Minibinder design against a putative pre-16S rRNA nuclease

The target is the putative pre-16S rRNA nuclease from the Terrabacteria group; the sequence used may be one domain of it.

Target sequence: MRVLAVDVGSVRTGLAISDELGILASPLPALHRTESIRKDARAIAETADRLKAERIVVGLPVGLDGTEGPAATMAREMAERISRYTRIPVVLHDERWTTVEAAERLREAGLDSRRARRVVDSQAAAVLLESYLETARQITPEDAGAP

Starting binder, the first running best: QSRKEQFAELGNIVKIEGGRLNIKFTKIEIINSRDEEELEKMSNKEIAEMLEKYENEFESFITEKDKEKLDEIIEKLSQ

Computed backbone of the complex, before any changes:
């Protein structure tokens, strides 16, 4: 399953894409926010369609105590707006469950300093996506055959 | 009774927000691609089957408490 991850910021929207098997997360160039959340959501939905994503994962920045501030409100509104522009399922993933292991795995995938600078505004989206993919891989395959 | 009213009576884990069905698990929230008009046309059995598919698809993201709450809603839809 190819998955697009979205990290909603006030200035830029970070993006990352997986391969078609949902194994490797790769950061993409960020989108600049506009004055219109509708335009921003449409651009994300169009990006997902163009890349043939089968799921859109929006990061939900919740405080460790479970409280939601303005960043979480913005992420929720963006996710809802995206869902209006595409049939691709939209999922909000709680960022409290992002792991050091997901970040380490992304580092081991070989982002060098020059490539990292071109996509620096999407590093959080890549970590979010790796965390999502790692959690999705923990499904017990008792009824499934070999890969 | 509208789907919005039905889900409000069944609990908080499944809600209609922004014209979309939202499933609010502890670690992850799912926004269904069907709009409110499509949801009104579905039977209770079809809704229950959809919720079961999400429960299975997202098994690694949901807690035992999430599963218990969702199973209760699925059972009530079967009444």
């Amino acid at each position: 399953m190819r998955v697009l991850a979205v990290d909603v910021g006030s200035v830029r929207t970070g993006l990352a894409i997986s391969d078609e098997l949902g194994i490797l997360a790769s950061p993409l160039p960020a989108l600049h926010r506009t004055e219109s959340i509708r335009k921003d959501a449409r651009a994300i939905a169009e990006t997902a369609d163009r890349l043939k994503a089968e799921r859109i994962v929006v990061g939900l920045p919740v405080g460790l105590d479970g409280t939601e501030g303005p960043a979480a409100t913005m992420a929720r509104e963006m996710a809802e707006r995206i869902s209006r522009y595409t049939r691709i399922p939209v999922v909000l993933h709680d960022e409290r469950w992002t792991t050091v292991e997901a970040a380490e795995r992304l580092r081991e995938a070989g982002l060098d300093s020059r490539r990292a600078r071109r996509v620096v505004d999407s590093q959080a989206a890549a970590v979010l996506l790796e965390s999502y993919l790692e959690t999705a891989r923990q499904i017990t395959p008792e009824d499934a055959g070999a890969p | 009774q509208s789907r919005k009213e039905q889900f409000a009576e069944l609990g908080n884990i499944v809600k209609i927000e922004g014209g979309r069905l939202n499933i609010k698990f502890t670690k992850i929230e799912i926004i269904n691609s069907r709009d409110e008009e499509e949801l009104e046309k579905m039977s209770n059995k079809e809704i229950a089957e959809m919720l079961e598919k999400y429960e299975n698809e997202f098994e690694s993201f949901i807690t035992e408490k999430d599963k218990e709450k969702l199973d209760e809603i699925i059972e009530k839809l079967s009444q």

All structures and binding outcomes on this page are computed predictions; none has been measured.

1. Trial 1 combines p.Asn32Leu, in a loop, with p.Ser60Asn, in helix 3. The pair is a better predicted binder than the start and becomes the running best. Position 32 has no steady target contact before or after. Ser60 hydrogen-bonds through its side chain to the target's backbone at Thr135 and packs against Ile139; Asn60 reaches the backbone of Thr135, Ala136 and Gln138 and packs on Thr135. The larger polar amide probably helps, though Leu32 is not tested separately.

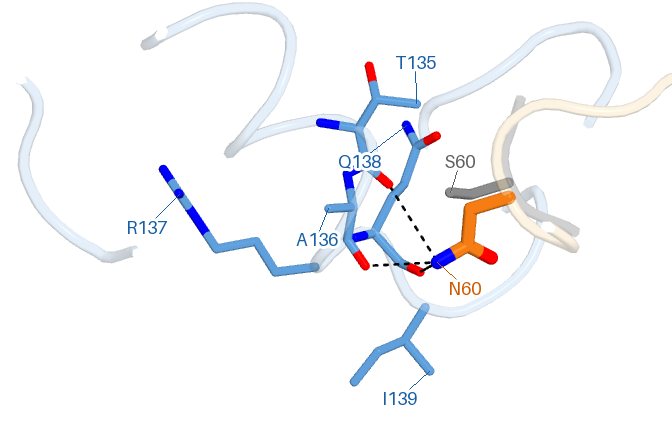
The p.Ser60Asn mutation near target residues Thr135, Ala136, Arg137, Gln138 and Ile139, with the old side chain gray, the new one orange and the target's residues blue. Dashes in these pictures mark polar contacts in a single prediction; a bond that most other predictions lack is treated as absent in the text.

2. Trial 2 pairs p.Ser33Asp, in a loop, with p.Phe58Gln, in helix 3. It scores far below the running best, which stays. Before the change, Ser33 rests against target Arg87, and Phe58 lies on Arg55 and Val91. The model no longer places the complex reliably, so the new contacts cannot be read. Swapping a greasy ring for a polar amide beside Val91 is a likely cost, but the two mutations are not separated.

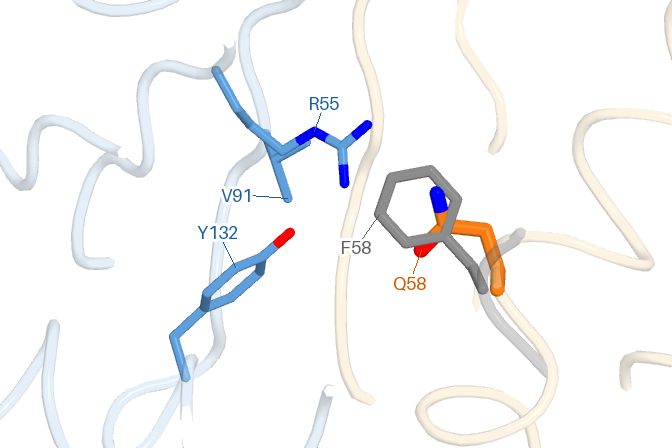
The p.Phe58Gln mutation laid onto the earlier design's pose, near target residues Arg55, Val91 and Tyr132.

3. Trial 3 makes two changes in helix 3, p.Phe58Ile and p.Phe61Trp. The result is a far poorer predicted binder, and the running best is kept. Ile58 keeps only a faint touch on Arg55 and loses Val91. Trp61 still packs on Tyr132, Thr135 and Ala136 but no longer on His93. A smaller side chain at 58 and a bulkier one at 61 both seem to fit less well, in shares the trial cannot divide.

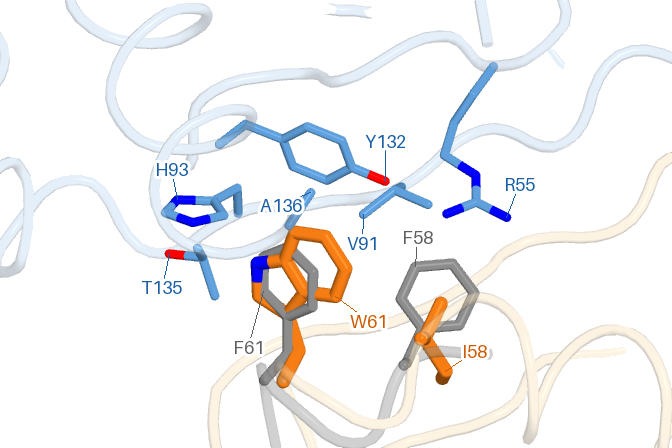
The p.Phe58Ile and p.Phe61Trp mutations near target residues Arg55, Val91, His93, Tyr132, Thr135 and Ala136.

4. Trial 4 joins p.Lys27Tyr, in a loop, to p.Glu29His, in strand 3. Predicted binding falls far below the running best, which is unchanged. Lys27 pairs backbone to backbone with target Asp94 and packs on Trp97. Glu29 forms a salt bridge with Arg76, pairs through its backbone with Leu92 and packs on it. No dependable pose comes back for the double mutant. Losing the negative charge opposite Arg76 may contribute.

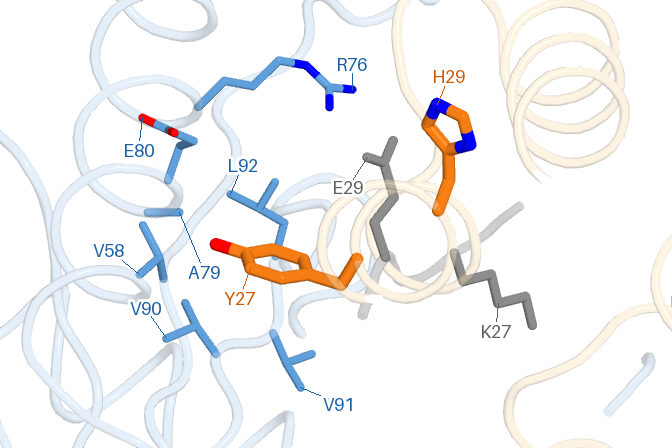
The p.Lys27Tyr and p.Glu29His mutations laid onto the earlier design's pose, near target residues Val58, Arg76, Ala79, Glu80, Val90, Val91 and Leu92.

5. Trial 5 tests p.Glu29Leu, in strand 3, together with p.Glu57Asp, in helix 3. It too is a far poorer predicted binder and is not carried forward. In the running best, Glu29 bridges to Arg76 and Glu57 to Arg55. The model is not confident where the new version sits. Leu29 cannot make a salt bridge, and Asp57 has the right charge on a shorter side chain; either could matter.

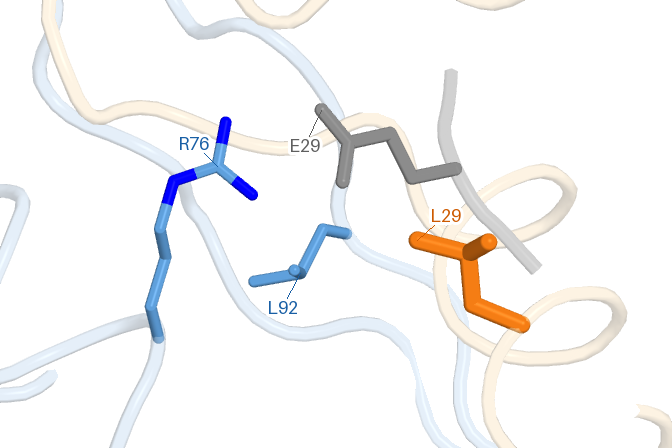
The p.Glu29Leu mutation laid onto the earlier design's pose, near target residues Arg76 and Leu92.

6. Trial 6 is a single mutation in helix 3, p.Phe61Tyr. It scores below the running best, which stays, though the drop is smaller than in the preceding trials. Tyr61 still packs on Tyr132, Thr135 and Ala136 but loses His93. Elsewhere, Ile28 also leaves His93, Ile30 leaves Val91, and Asn60 drops its hydrogen bond to the backbone of Gln138. The likely cause is the added hydroxyl, a polar group where a purely greasy ring sat.

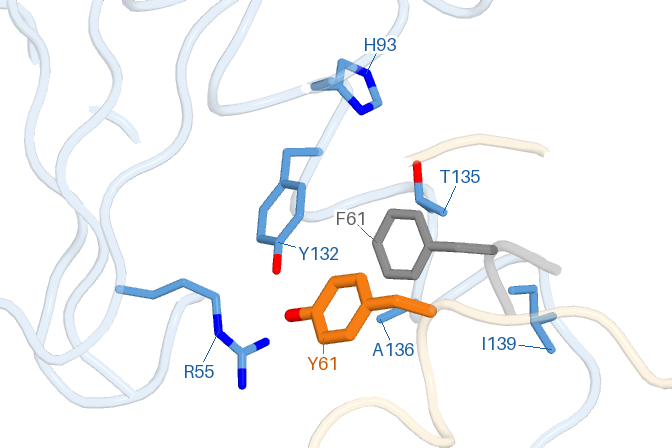
The p.Phe61Tyr mutation near target residues Arg55, His93, Tyr132, Thr135, Ala136 and Ile139.

7. Trial 7 combines p.Arg20Tyr, in strand 2, with p.Glu29Ile, in strand 3. The pair is a far poorer predicted binder, so the running best holds. Arg20 makes only light contact with Ser83 and Arg84, whereas Glu29 has its salt bridge to Arg76 and its pairing with Leu92. With no trustworthy pose for the variant, the contacts do not show which change does the damage.

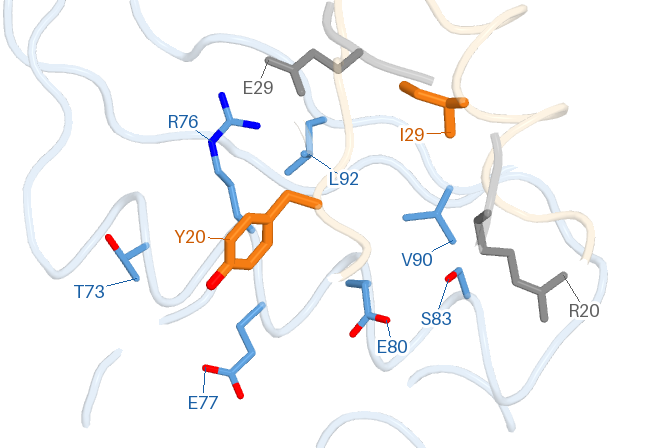
The p.Arg20Tyr and p.Glu29Ile mutations laid onto the earlier design's pose, near target residues Thr73, Arg76, Glu77, Glu80, Ser83, Val90 and Leu92.

8. Trial 8 brings together p.Ser33Gly, in a loop, and p.Glu64Lys, in helix 4. This version scores above the running best and replaces it. Gly33 lightly touches Ser83, Thr86 and Arg87, where Ser33 packed on Arg87 alone. Position 64 has no steady target contact in either form, and Ile28 loses its packing on Tyr132. The contacts do not explain the gain, and credit cannot be assigned to either mutation.

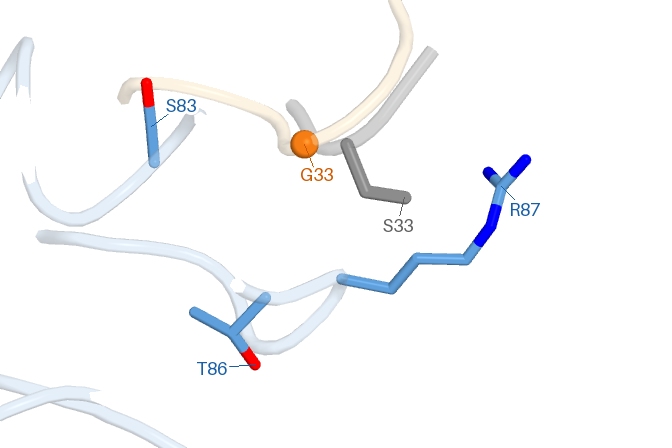
The p.Ser33Gly mutation near target residues Ser83, Thr86 and Arg87.

9. Trial 9 pairs p.Ile31Val, in strand 3, with p.Glu57His, in helix 3. Predicted binding is far poorer, and the running best remains. Val31 keeps the backbone pairing with Val90 but loses Ile31's packing on Ala79. His57 has no steady contact where Glu57 bridged to Arg55, and Asn60 lets go of Thr135. Losing a negative charge beside Arg55 is a plausible part of the cost.

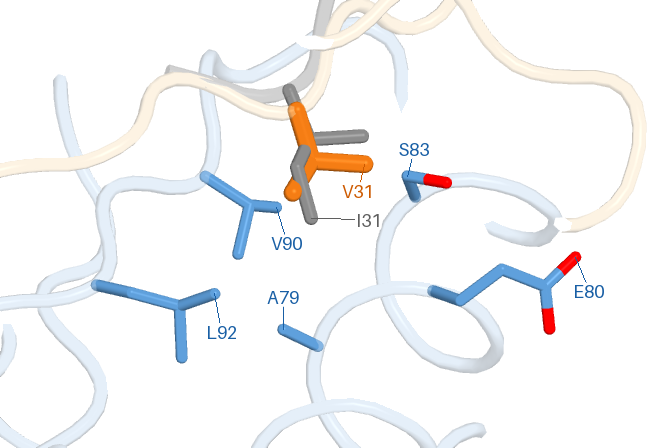
The p.Ile31Val mutation near target residues Ala79, Glu80, Ser83, Val90 and Leu92.

10. Trial 10 changes two neighbors in helix 3, p.Glu57Asp and p.Phe58Gln. It lands far below the running best in predicted binding and is dropped. Glu57 holds Arg55 by a salt bridge, while Phe58 packs on Arg55, Val91 and Tyr132. The variant has no reliable pose. As in trial 2, Gln58 puts a polar group where a greasy ring was, which probably hurts, but Asp57 may share the blame.

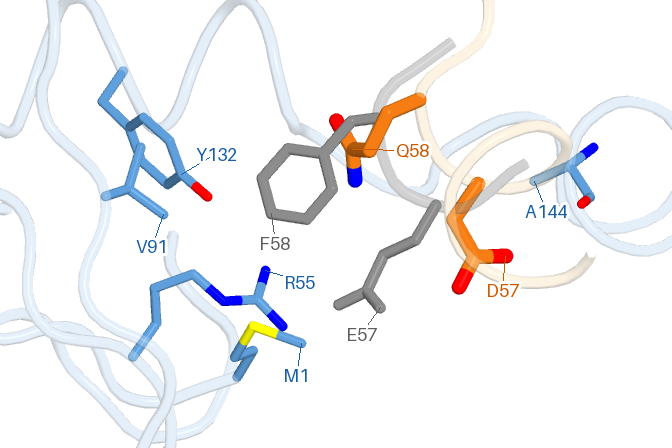
The p.Glu57Asp and p.Phe58Gln mutations laid onto the earlier design's pose, near target residues Met1, Arg55, Val91, Tyr132 and Ala144.

11. Trial 11 makes one loop mutation, p.Ile28Gln. It is a poorer predicted binder, and the running best stands. Ile28 packs on Val91 and His93; Gln28 packs on Val91 and Tyr132 and gains a hydrogen bond to His93. Meanwhile Lys27 loses its backbone pairing with Asp94, and Asn60 loses its contacts with Thr135. The new hydrogen bond apparently does not repay the loss of a greasy side chain and these neighboring contacts.

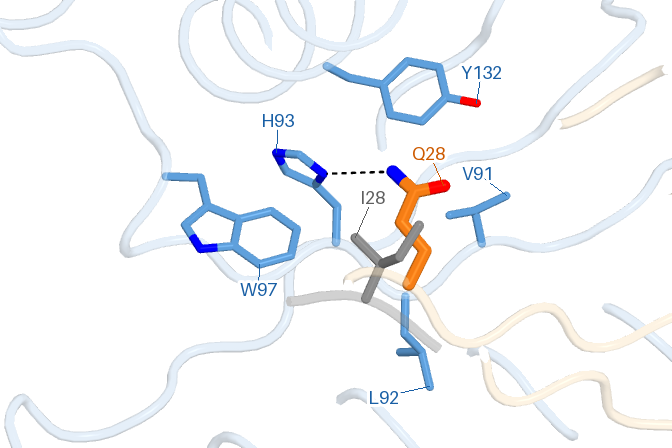
The p.Ile28Gln mutation near target residues Val91, Leu92, His93, Trp97 and Tyr132.

12. Trial 12 couples p.Ile31Ala, in strand 3, with p.Tyr54Trp, in helix 3. The outcome is a far poorer predicted binder; the running best does not change. Ile31 packs on Ala79, and Tyr54 on Pro89. The model cannot settle on a pose for the variant. Ala31 offers much less greasy surface to Ala79, a likely weakness, but the effect of Trp54 is unresolved.

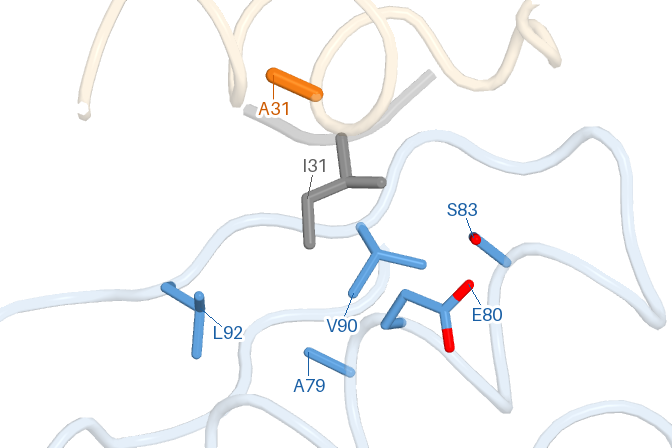
The p.Ile31Ala mutation laid onto the earlier design's pose, near target residues Ala79, Glu80, Ser83, Val90 and Leu92.

13. Trial 13 alters strand 3 twice, with p.Glu29Ile and p.Ile31Met. It scores far below the running best, which is retained. The original pair supplies the salt bridge to Arg76, packing on Leu92 and Ala79, and backbone pairing with Leu92 and Val90. None of this can be checked in the variant, whose pose is uncertain, so the cause stays open.

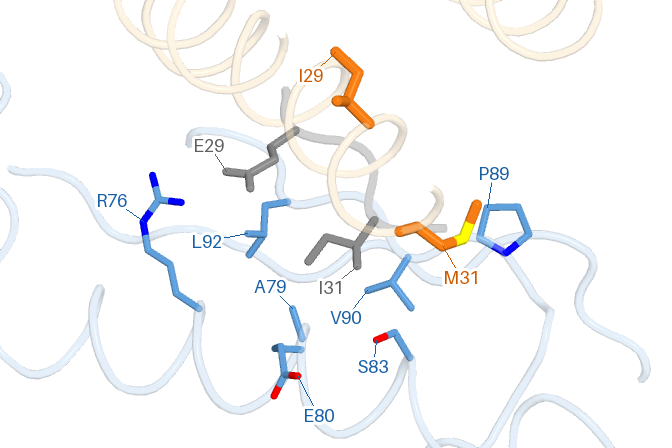
The p.Glu29Ile and p.Ile31Met mutations laid onto the earlier design's pose, near target residues Arg76, Ala79, Glu80, Ser83, Pro89, Val90 and Leu92.

14. Trial 14 sets p.Ile31Val, in strand 3, beside p.Glu59Asp, in helix 3. It is a poorer predicted binder, though not by as much as trial 9, and the running best is kept. Val31 again pairs with Val90 but misses Ala79, while position 59 has no steady contact in either form. Lys27 also loses its pairing with Asp94, and Asn60 its packing on Thr135. Valine's shorter side chain is the likelier problem.

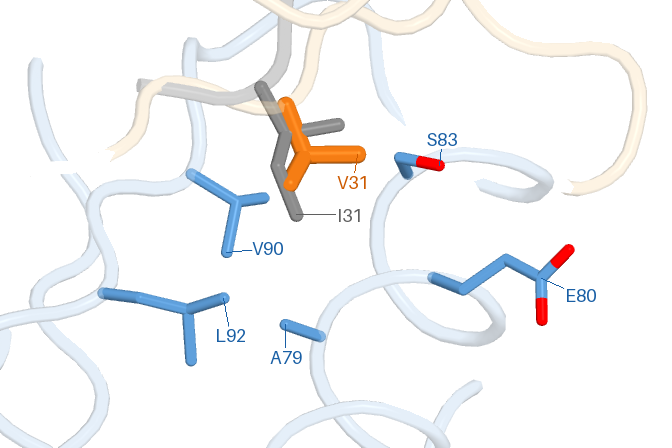
The p.Ile31Val mutation near target residues Ala79, Glu80, Ser83, Val90 and Leu92.

15. Trial 15 is a single mutation in strand 3, p.Glu29Thr. It is a better predicted binder and becomes the running best. Thr29 gives up the salt bridge to Arg76 but keeps both the backbone pairing with Leu92 and the packing on it. Phe58 also loses its contact with Arg55. The contacts show only losses, so they do not explain the gain; they do suggest that the salt bridge is dispensable.

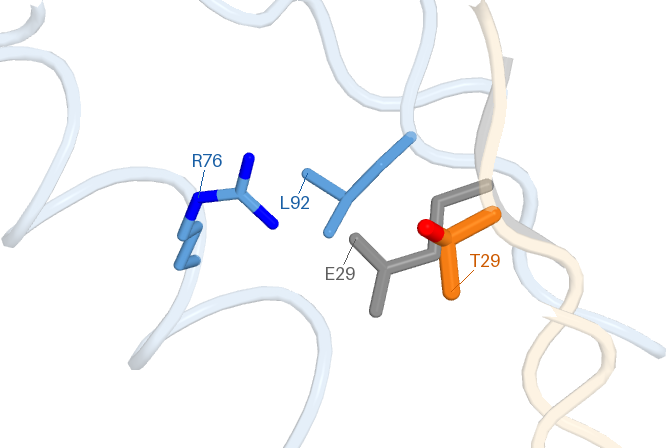
The p.Glu29Thr mutation near target residues Arg76 and Leu92.

16. Trial 16 joins p.Arg20Leu, in strand 2, to p.Phe61Glu, in helix 3. Predicted binding is far poorer, and the running best stays. Arg20 had hydrogen-bonded to the backbone of Ser83; Leu20 packs on Glu80 and Arg84 instead. Glu61 gains a salt bridge with Arg55 and a hydrogen bond to Tyr132, but loses His93 and Thr135. A charged group probably suits this largely greasy, aromatic patch poorly, despite its new partners.

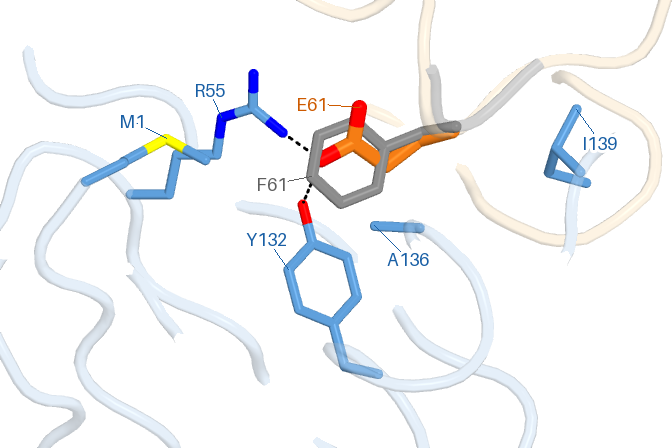
The p.Phe61Glu mutation near target residues Met1, Arg55, Tyr132, Ala136 and Ile139, with the old binder laid onto the new pose.

17. Trial 17 combines two loop mutations, p.Gly18Asn and p.Ile28Gln. The variant scores far below the running best and is not adopted. Asn18 packs on Glu80, which Gly18 only grazed along with Arg84. Gln28 keeps Val91 and hydrogen-bonds to His93, but no longer packs on it. Trading a greasy side chain for a polar one again looks unfavorable, while the part played by Asn18 is unknown.

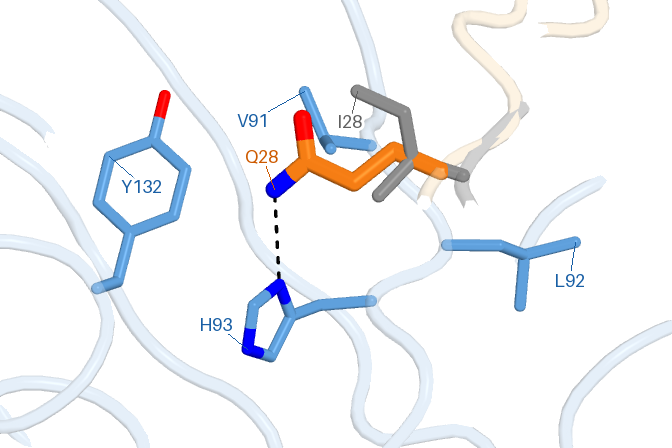
The p.Ile28Gln mutation near target residues Val91, Leu92, His93 and Tyr132.

The overall best is the design from trial 15, which carries p.Asn32Leu, p.Ser60Asn, p.Ser33Gly, p.Glu64Lys and p.Glu29Thr and is a far better predicted binder than the start: QSRKEQFAELGNIVKIEGGRLNIKFTKITIILGRDEEELEKMSNKEIAEMLEKYENEFENFITKKDKEKLDEIIEKLSQ

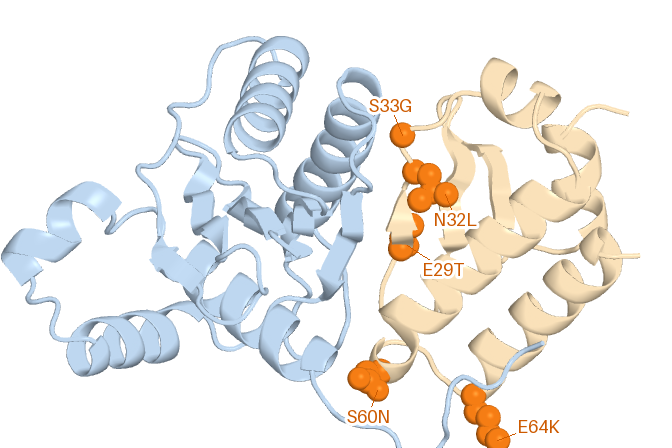
The whole final complex, with the target pale blue, the binder pale orange and the side chains that differ from the start shown as orange spheres.

What this target wants from a binder

The predictions favor a greasy core facing Val91, His93, Tyr132, Thr135 and Ala136. Phe61 is the clearest case: tyrosine alone scores lower, and tryptophan and glutamate fail in company with other mutations. Phe58 also looks worth keeping, though its replacements were never tested alone. At position 28, isoleucine is preferred to glutamine, even when glutamine gains a hydrogen bond.

In strand 3, backbone pairing with Val90 and Leu92 runs through positions 31 and 29. Isoleucine is the safest choice at 31, where it also packs on Ala79; valine, alanine and methionine all score lower, always with a second mutation present. Position 29 accepts threonine, while histidine, leucine and isoleucine appear only in failing pairs.

Around the edge, polar groups have a place. Asn60 suits the exposed backbone near Thr135, and Glu57 suits Arg55, although its replacements were always tested in pairs. Glycine at 33 is acceptable beside Arg87, its own benefit unproven. The predictions advise against putting polar or charged groups into the greasy core, trimming Ile31, or counting a new hydrogen bond or salt bridge as a gain when packing is lost.